A tryptophan on a helix of adenylyl-sulfate kinase was the most distinctive residue of the site that this nanobody covered. Around it lay a phenylalanine, several leucines, a glutamate and a short strand. All structures and outcomes described here were computed, and none was measured in a laboratory.

Target sequence: MKPFVLWMTGLPCSGKTTIVKDLQRDIPNLAMLDGDELREWFSPKDFSKEARNEHNKRVAHLAKLLLKHGVSSVVSLVSPYMENRKTAREIVGASGQFAECYVKCSLAKCEERDVKGMYAKARKGEIKQFTGIDDPYEAPENADLTIDTEHEPPSESADKIRDFLRSKSLV

Starting nanobody sequence: EVQLVESGGGLVQPGGSLRLSCAASGGSIRYSVMGWFRQAPGKEREFVAAILVVIGFTAYADSVKGRFTISADNSKNTAYLQMNSLKPEDTAVYYCAKGGGRSGSDWGQGTLVTVSS

Structure prediction before any mutation:
């Protein structure tokens, strides 16, 4: 079986992390690259478009390195620009082993959830260039899979991802 | 639930060394990013070092690069921070973190490091 990279993109608070944890329960040897955690750990002070682009590339290189070591990974990252996701696929470069998953959830619903209070801070101007508030999210047009977390529980979304991965003989 | 227990803190003279341990239970660290953070009194918690355990990839804050080394022993489910050439400004409570927690990272309780003559 070939290792894979599942690149999960979506608005902040769209449910990406919860879904990944569900997947980890029964997909062995799966690394989680939580983009927000890694950003806070490696690049905590700069939220500019340039810093986001560099962070996106860094995570893609880590995912590629995991693939080279025979380790599958799931990337949980906003990855707001179409160019970000195109670049990630190009960096990873493993045809048939990279899949883009759009975690779809409306801005209104994500903001209602606001699990970490980040939308509230962005609305007050305490966070600049926050995706969905004062920086755009460019929804994928051609994702390999789209999951609608606004209208289903996390377990159903995870099951759809499992079915997709099975259909590609990746699990 | 993953639980993290830090140990190895203490009082040390400037120029000295300490080795911190972070023992994990309730889940493997192998496929996780493990990190060390520190918080001095009245300051924000700041990043110190991280390791992606399965492949040994490491990253360090500029302030500790060359002096501190993060490592992990998967067979003991433990991450380590070797701190050399300690300075008074390294005085802080040091926290271990495991990525991929329920609402972000899982955190330990902290271990105090005091660097003072």
């Amino acid at each position: 079986m070939k290792p894979f990279v599942l690149w999960m993109t979506g608005l902040p608070c769209s449910g990406k992390t919860t879904i990944v944890k569900d997947l980890q329960r029964d997909i062995p040897n799966l690394a989680m690259l939580d983009g927000d955690e890694l950003r806070e750990w490696f690049s905590p002070k700069d939220f500019s478009k340039e810093a986001r682009n560099e962070h996106n590339k860094r995570v893609a290189h880590l995912a590629k390195l995991l693939l080279k070591h025979g380790v599958s990974s799931v990337v949980s990252l906003v990855s707001p620009y179409m160019e970000n996701r195109k670049t990630a696929r190009e960096i990873v470069g493993a045809s048939g082993q990279f899949a883009e998953c759009y975690v779809k959830c409306s801005l209104a619903k994500c903001e209602e959830r606001d699990v970490k209070g980040m939308y509230a801070k962005a609305r007050k101007g305490e966070i600049k260039q926050f995706t969905g508030i004062d920086d755009p999210y460019e929804a994928p047009e051609n994702a390999d899979l789209t999951i609608d977390t606004e209208h289903e529980p996390p377990s159903e979304s995870a099951d759809k991802i499992r079915d997709f991965l099975r259909s590609k003989s990746l699990v | 639930e993953v639980q993290l227990v830090e140990s190895g803190g203490g009082l040390v003279q400037p120029g000295g060394s300490l080795r911190l341990s972070c023992a994990a239970s309730g889940g493997s660290i192998r496929y996780s990013v493990m990190g060390w953070f520190r918080q001095a009194p009245g300051k924000e918690r700041e990043f110190v070092a991280a390791i992606l355990v399965v492949i040994g990839f490491t990253a360090y804050a500029d302030s500790v690069k060359g002096r501190f080394t993060i490592s992990a022993d998967n067979s003991k489910n433990t991450a380590y921070l070797q701190m050399n050439s300690l300075k008074p400004e390294d005085t802080a409570v040091y926290y271990c973190a495991k990525g991929g927690g329920r609402s972000g990272s899982d955190w330990g309780q902290g271990t105090l490091v005091t660097v003072s003559s």

Residues are numbered sequentially along each chain, without an antibody numbering scheme. In the starting model, the target's tryptophan, W41, was surrounded by binder residues V33, F37, F47, A50 and A97. CDR2 lay against the target's helical leucines, CDR1 reached the strand, and CDR3 approached target E37. Each step edited the incumbent, the best design up to that point, and was compared with it.

## Step 1: Y31->R

Binder Y31, in CDR1, hydrogen-bonded to target N29 and rested against N29, L30, A31 and V71. With Y31->R the design ranked far lower and was discarded. The model could no longer place the binder with confidence, so no new contacts could be read. A flexible, charged arginine was probably a poor substitute for a ring on this largely nonpolar patch.

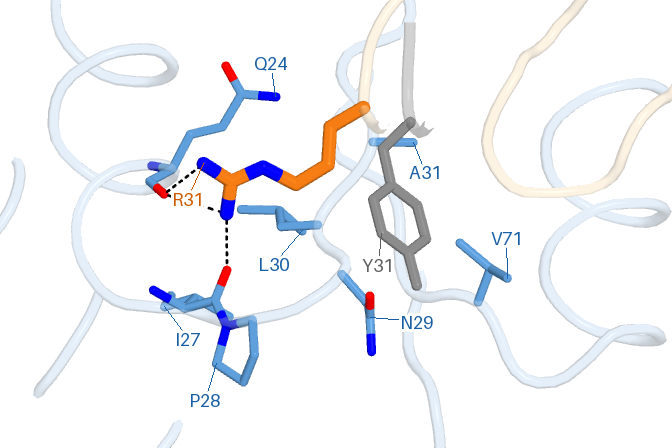
Y31->R is shown near target N29, L30, A31 and V71, with the old side chain in gray, the new one in orange and target residues in blue. Here and below, any dashes link polar atoms that lie close in one sampled model; the text goes by what most predictions agree on, which may be fewer bonds.

## Step 2: L52->G

The edit L52->G removed a CDR2 side chain that lay against target L66. Predicted affinity decreased sharply, and the starting design remained the incumbent. No reliable pose emerged. Glycine may have left a gap in the hydrophobic interface while also loosening the loop.

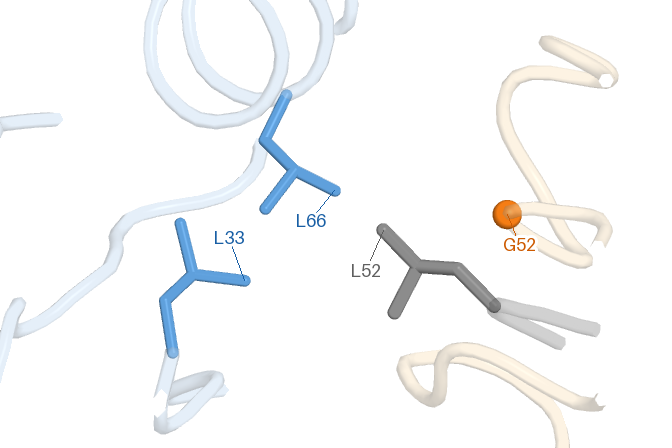
L52->G is shown with target L33 and L66.

## Step 3: G100->A

G100->A added a methyl group in CDR3, where the glycine backbone hydrogen-bonded to target K21 and E37. The ranking was essentially unchanged, and the edit was not kept. Alanine lost those bonds and only grazed E37, which suggested that they contributed little.

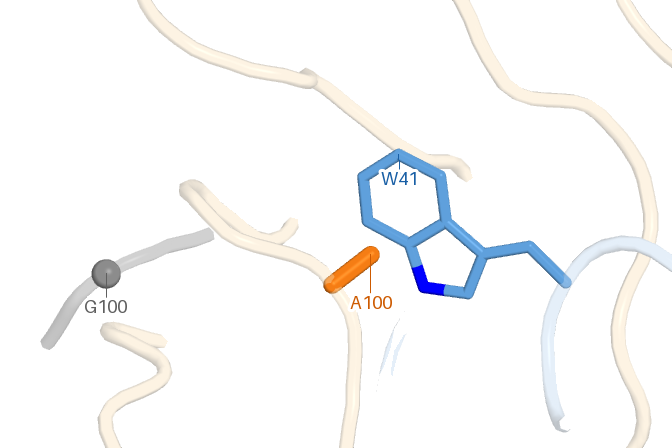
G100->A is shown with target W41, the old binder having been laid onto the new pose.

## Step 4: R102->S

Binder R102, in CDR3, made only glancing contact with target K21. After R102->S the design ranked about level with the incumbent, which stayed. Serine was just as marginal a neighbour of K21, so neither length nor charge seemed to matter much here.

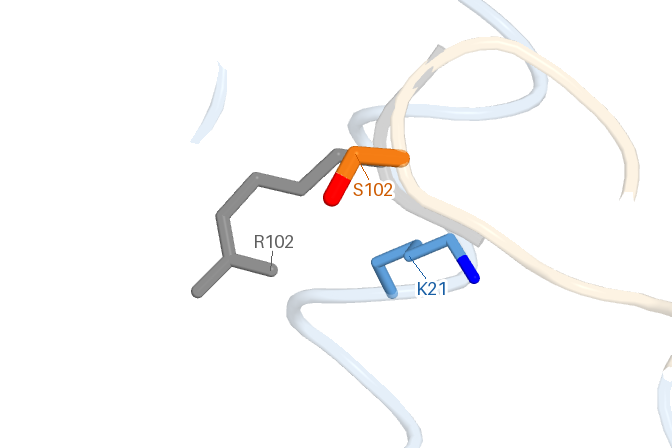
R102->S is shown with target K21.

## Step 5: V33->I + S105->P

In V33->I + S105->P, the CDR1 valine had touched target W41, and the CDR3 serine had hydrogen-bonded to target E37 through both backbone and side chain. The pair ranked higher and became the incumbent. I33 reached target L38 as well as W41, while P105 gave up the hydrogen bonds and lay against E37 and W41. Fuller nonpolar coverage of this helix plausibly outweighed the lost bonds, although the gain could not be assigned to either edit alone.

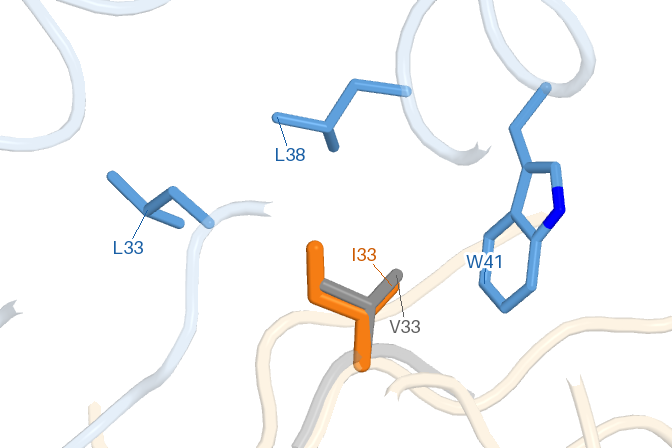
V33->I is shown with target L33, L38 and W41.

## Step 6: G104->K

G104->K placed a lysine in CDR3, where glycine had just brushed target E37. The variant was expected to be a weaker binder and was set aside. Despite the nearby acid, K104 found no stable partner on the target. Binder G101 gained a backbone hydrogen bond to E37, but P105 lost its packing against that residue, suggesting that the lysine had shifted the loop unfavourably.

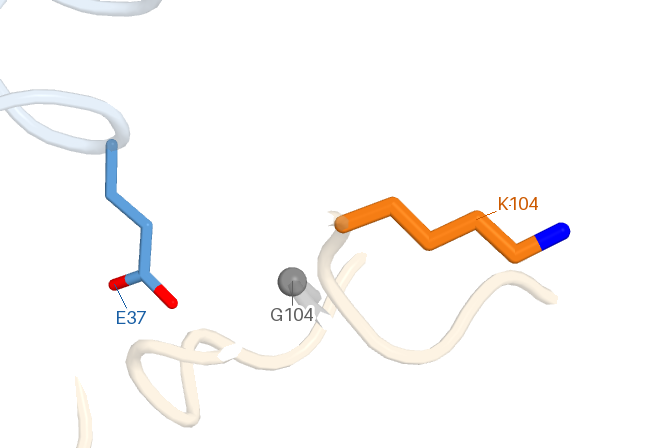
G104->K is shown with target E37.

## Step 7: G99->Q

Binder G99, also in CDR3, scarcely reached target E37 and W41. With G99->Q, predicted affinity increased, and the edit was carried forward. Glutamine hydrogen-bonded to the backbone of target D34 and packed against D34, E37, L38 and W41. It appeared to fill vacant space between strand and helix, its methylene groups suiting the nonpolar residues and its amide suiting the polar backbone.

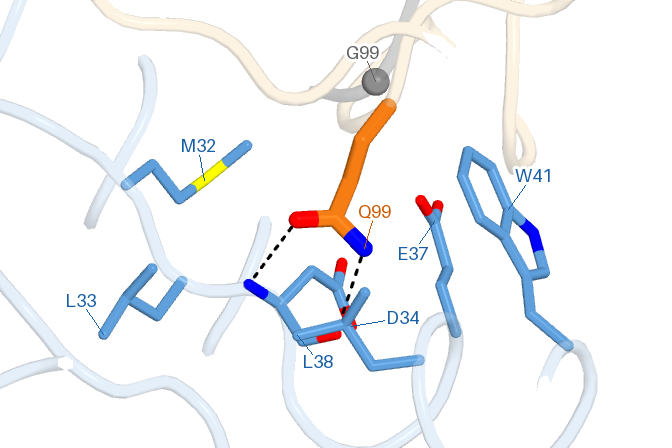
G99->Q is shown with target M32, L33, D34, E37, L38 and W41.

## Step 8: V53->P

V53->P altered a CDR2 residue that had no persistent contact with the target. This design ranked higher and replaced the incumbent. Proline did not engage the target either, but contacts changed elsewhere. Binder Y31 formed a backbone-to-backbone hydrogen bond with target M32, I33 reached target L33, and Q99 gained a hydrogen bond to target E37 as G100 lost its own. The effect was presumably indirect, with a stiffer CDR2 helping the neighbouring loops settle against the strand.

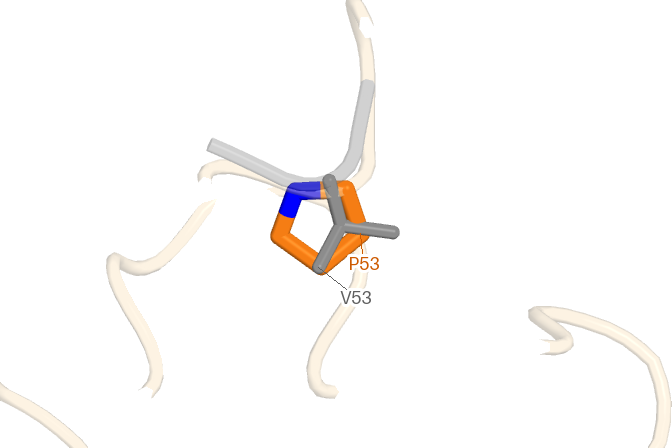
V53->P is shown with no target residue close enough to be drawn.

## Step 9: Q99->G + P105->A

Q99->G + P105->A trimmed two CDR3 residues. Q99 had bonded to target D34 and E37 and packed against L38 and W41, while P105 had covered E37 and W41. Predicted affinity decreased, so both were retained. G99 was left at the fringe of E37 and W41, and the Y31 bond to target M32 and the I33 contact with target L33 disappeared. New backbone bonds from A105 and G100 to E37, and a contact between binder A50 and target F42, apparently did not compensate. The result agreed with step 7, though it did not separate the two edits.

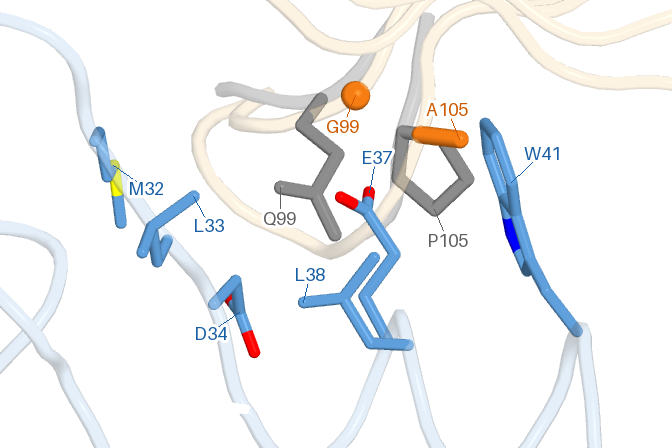
Q99->G + P105->A is shown with target M32, L33, D34, E37, L38 and W41.

## Step 10: Q99->M

Q99->M exchanged the amide that bonded to target D34 and E37 for a nonpolar side chain of similar length. The design ranked lower and was dropped. Methionine still packed against D34, E37, L38 and W41, but without the hydrogen bonds. Binder G100 regained its bond to E37, whereas Y31 lost its contacts with target A31 and M32, and I33 lost target L33. Filling the space was evidently only part of glutamine's role, and its polar tip probably helped to hold the binder against the strand.

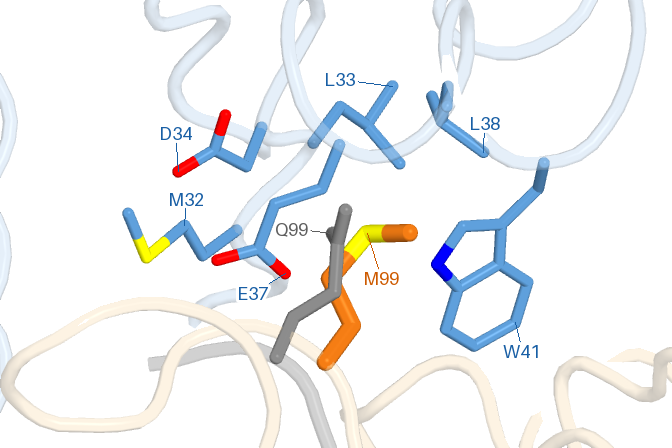
Q99->M is shown with target M32, L33, D34, E37, L38 and W41.

## Step 11: Y31->I + L52->M

Y31->I + L52->M changed the tyrosine that lay along the target strand, bonding to N29 and M32, and the leucine that touched target L66. Predicted affinity was about the same, and the incumbent stood. I31 kept the packing on N29, L30, A31 and V71 without the hydrogen bonds, and M52 still met L66. Binder A50 and F57 picked up target F42, Q99 traded its bond to E37 for one to the M32 backbone, and I33 lost target L33. Read alongside steps 1 and 2, this suggested that both positions mainly needed hydrophobic bulk, although opposing effects of the two edits could not be excluded.

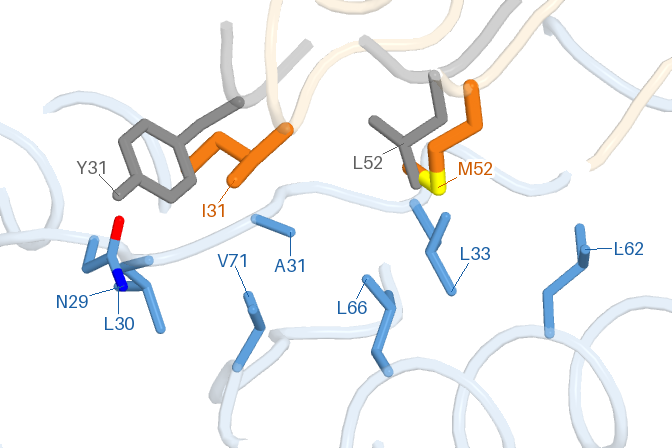
Y31->I + L52->M is shown with target N29, L30, A31, L33, L62, L66 and V71.

## Step 12: P105->R

Binder P105 sat against target E37 and W41 before the edit P105->R. The result was expected to be a weaker binder and was not adopted. Arginine formed salt bridges with target E37 and E40 but did not pack on W41. Ion pairs at a protein surface compete with water, and these probably repaid less than the proline's packing and rigidity had provided.

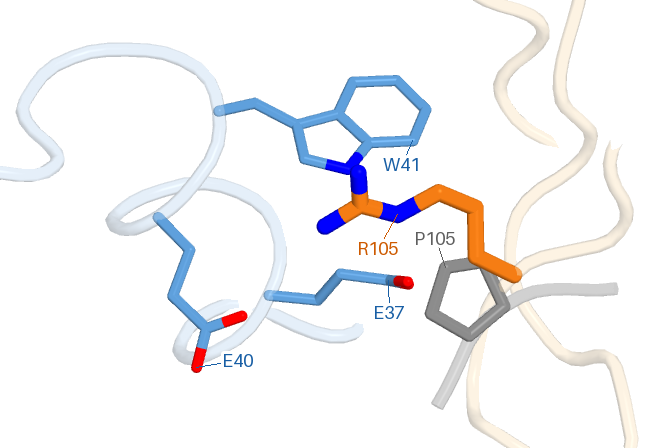
P105->R is shown with target E37, E40 and W41.

## Step 13: Q99->Y + P105->M

Q99->Y + P105->M put larger side chains at two CDR3 positions that touched target E37 and W41, the first of which also bonded to D34. The design ranked far lower and was rejected. Its pose was too uncertain for contacts to be assigned. Tyrosine may have crowded the space that glutamine fitted, or the loop may have depended on proline, and the paired edit could not distinguish these explanations.

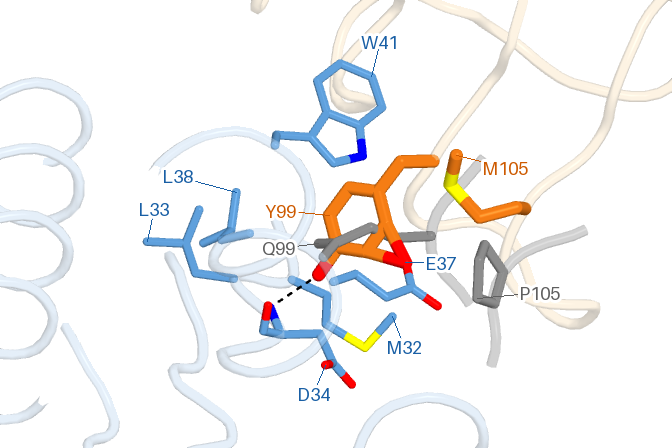
Q99->Y + P105->M is shown with target M32, L33, D34, E37, L38 and W41.

## Step 14: G35->H + I55->P

In G35->H + I55->P, the CDR1 glycine had been at the edge of contact with target W41, and the CDR2 isoleucine had rested on target L65, L66 and H69. Predicted affinity decreased steeply, leaving the incumbent in place. The model gave no trustworthy arrangement of the complex. Histidine could have intruded on the room needed for W41, and proline could have distorted CDR2 and weakened its hydrophobic contacts, but neither edit was tested alone.

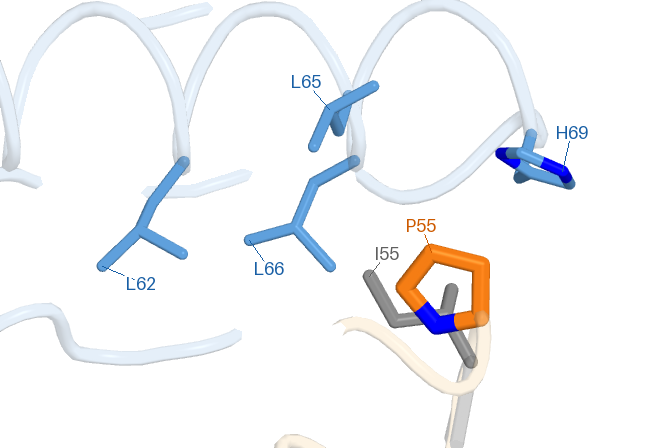
I55->P is shown with target L62, L65, L66 and H69.

## Step 15: I33->T + F57->Y

I33->T + F57->Y introduced hydroxyl groups where binder I33 touched target L33, L38 and W41 and where F57, in CDR2, touched target L62. The ranking hardly moved, and the edits were not taken up. T33 kept L38 and W41 but lost L33, and Y57 stayed on L62. Preserving a branched side chain and an aromatic ring seemed sufficient, at least in combination.

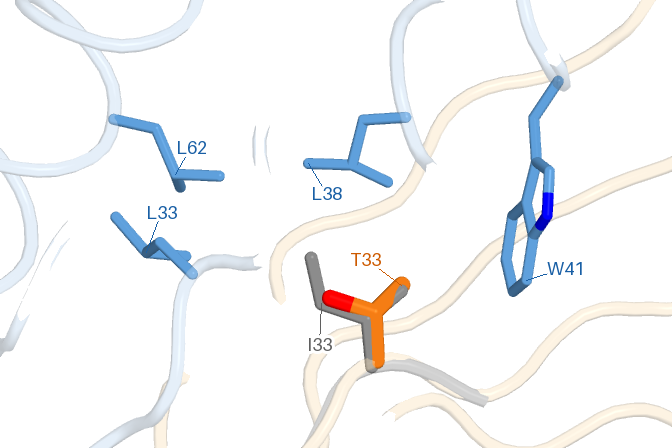
I33->T is shown with target L33, L38, W41 and L62.

## The final design and the target's preferences

The best design overall was the one reached in step 8, carrying V33->I + V53->P + G99->Q + S105->P. It ranked far higher than the starting nanobody, and its interface was predicted with confidence.

Final sequence: EVQLVESGGGLVQPGGSLRLSCAASGGSIRYSIMGWFRQAPGKEREFVAAILPVIGFTAYADSVKGRFTISADNSKNTAYLQMNSLKPEDTAVYYCAKQGGRSGPDWGQGTLVTVSS

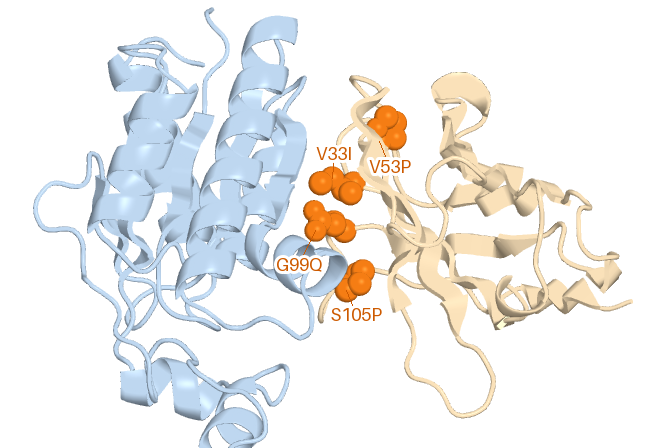
The whole final complex is shown with the target in pale blue, the binder in pale orange and the side chains that differ from the start as orange spheres.

The predictions favoured a binder that enclosed target W41 in closely fitting side chains, supplied here by I33, F37, F47, A50, A97, Q99 and P105. Binder F47 and A59 covered the adjacent target F42, and framework E44 formed a salt bridge with target K45, although these positions were never varied. L52, I55 and F57 extended the hydrophobic surface over target L62, L65, L66 and H69, while a bulky, uncharged residue at binder position 31 suited the strand and V71.

The clearest polar preference was for glutamine at binder position 99, which combined packing with hydrogen bonds to target D34 and E37. Proline was favoured at position 53, away from the target, and over arginine at position 105. The predictions argued against arginine at 31, glycine at 52, and positive charges at 104 or 105, however attractive the nearby acids appeared. They also disfavoured enlarging 99 and 105 together, and combining histidine at 35 with proline at 55.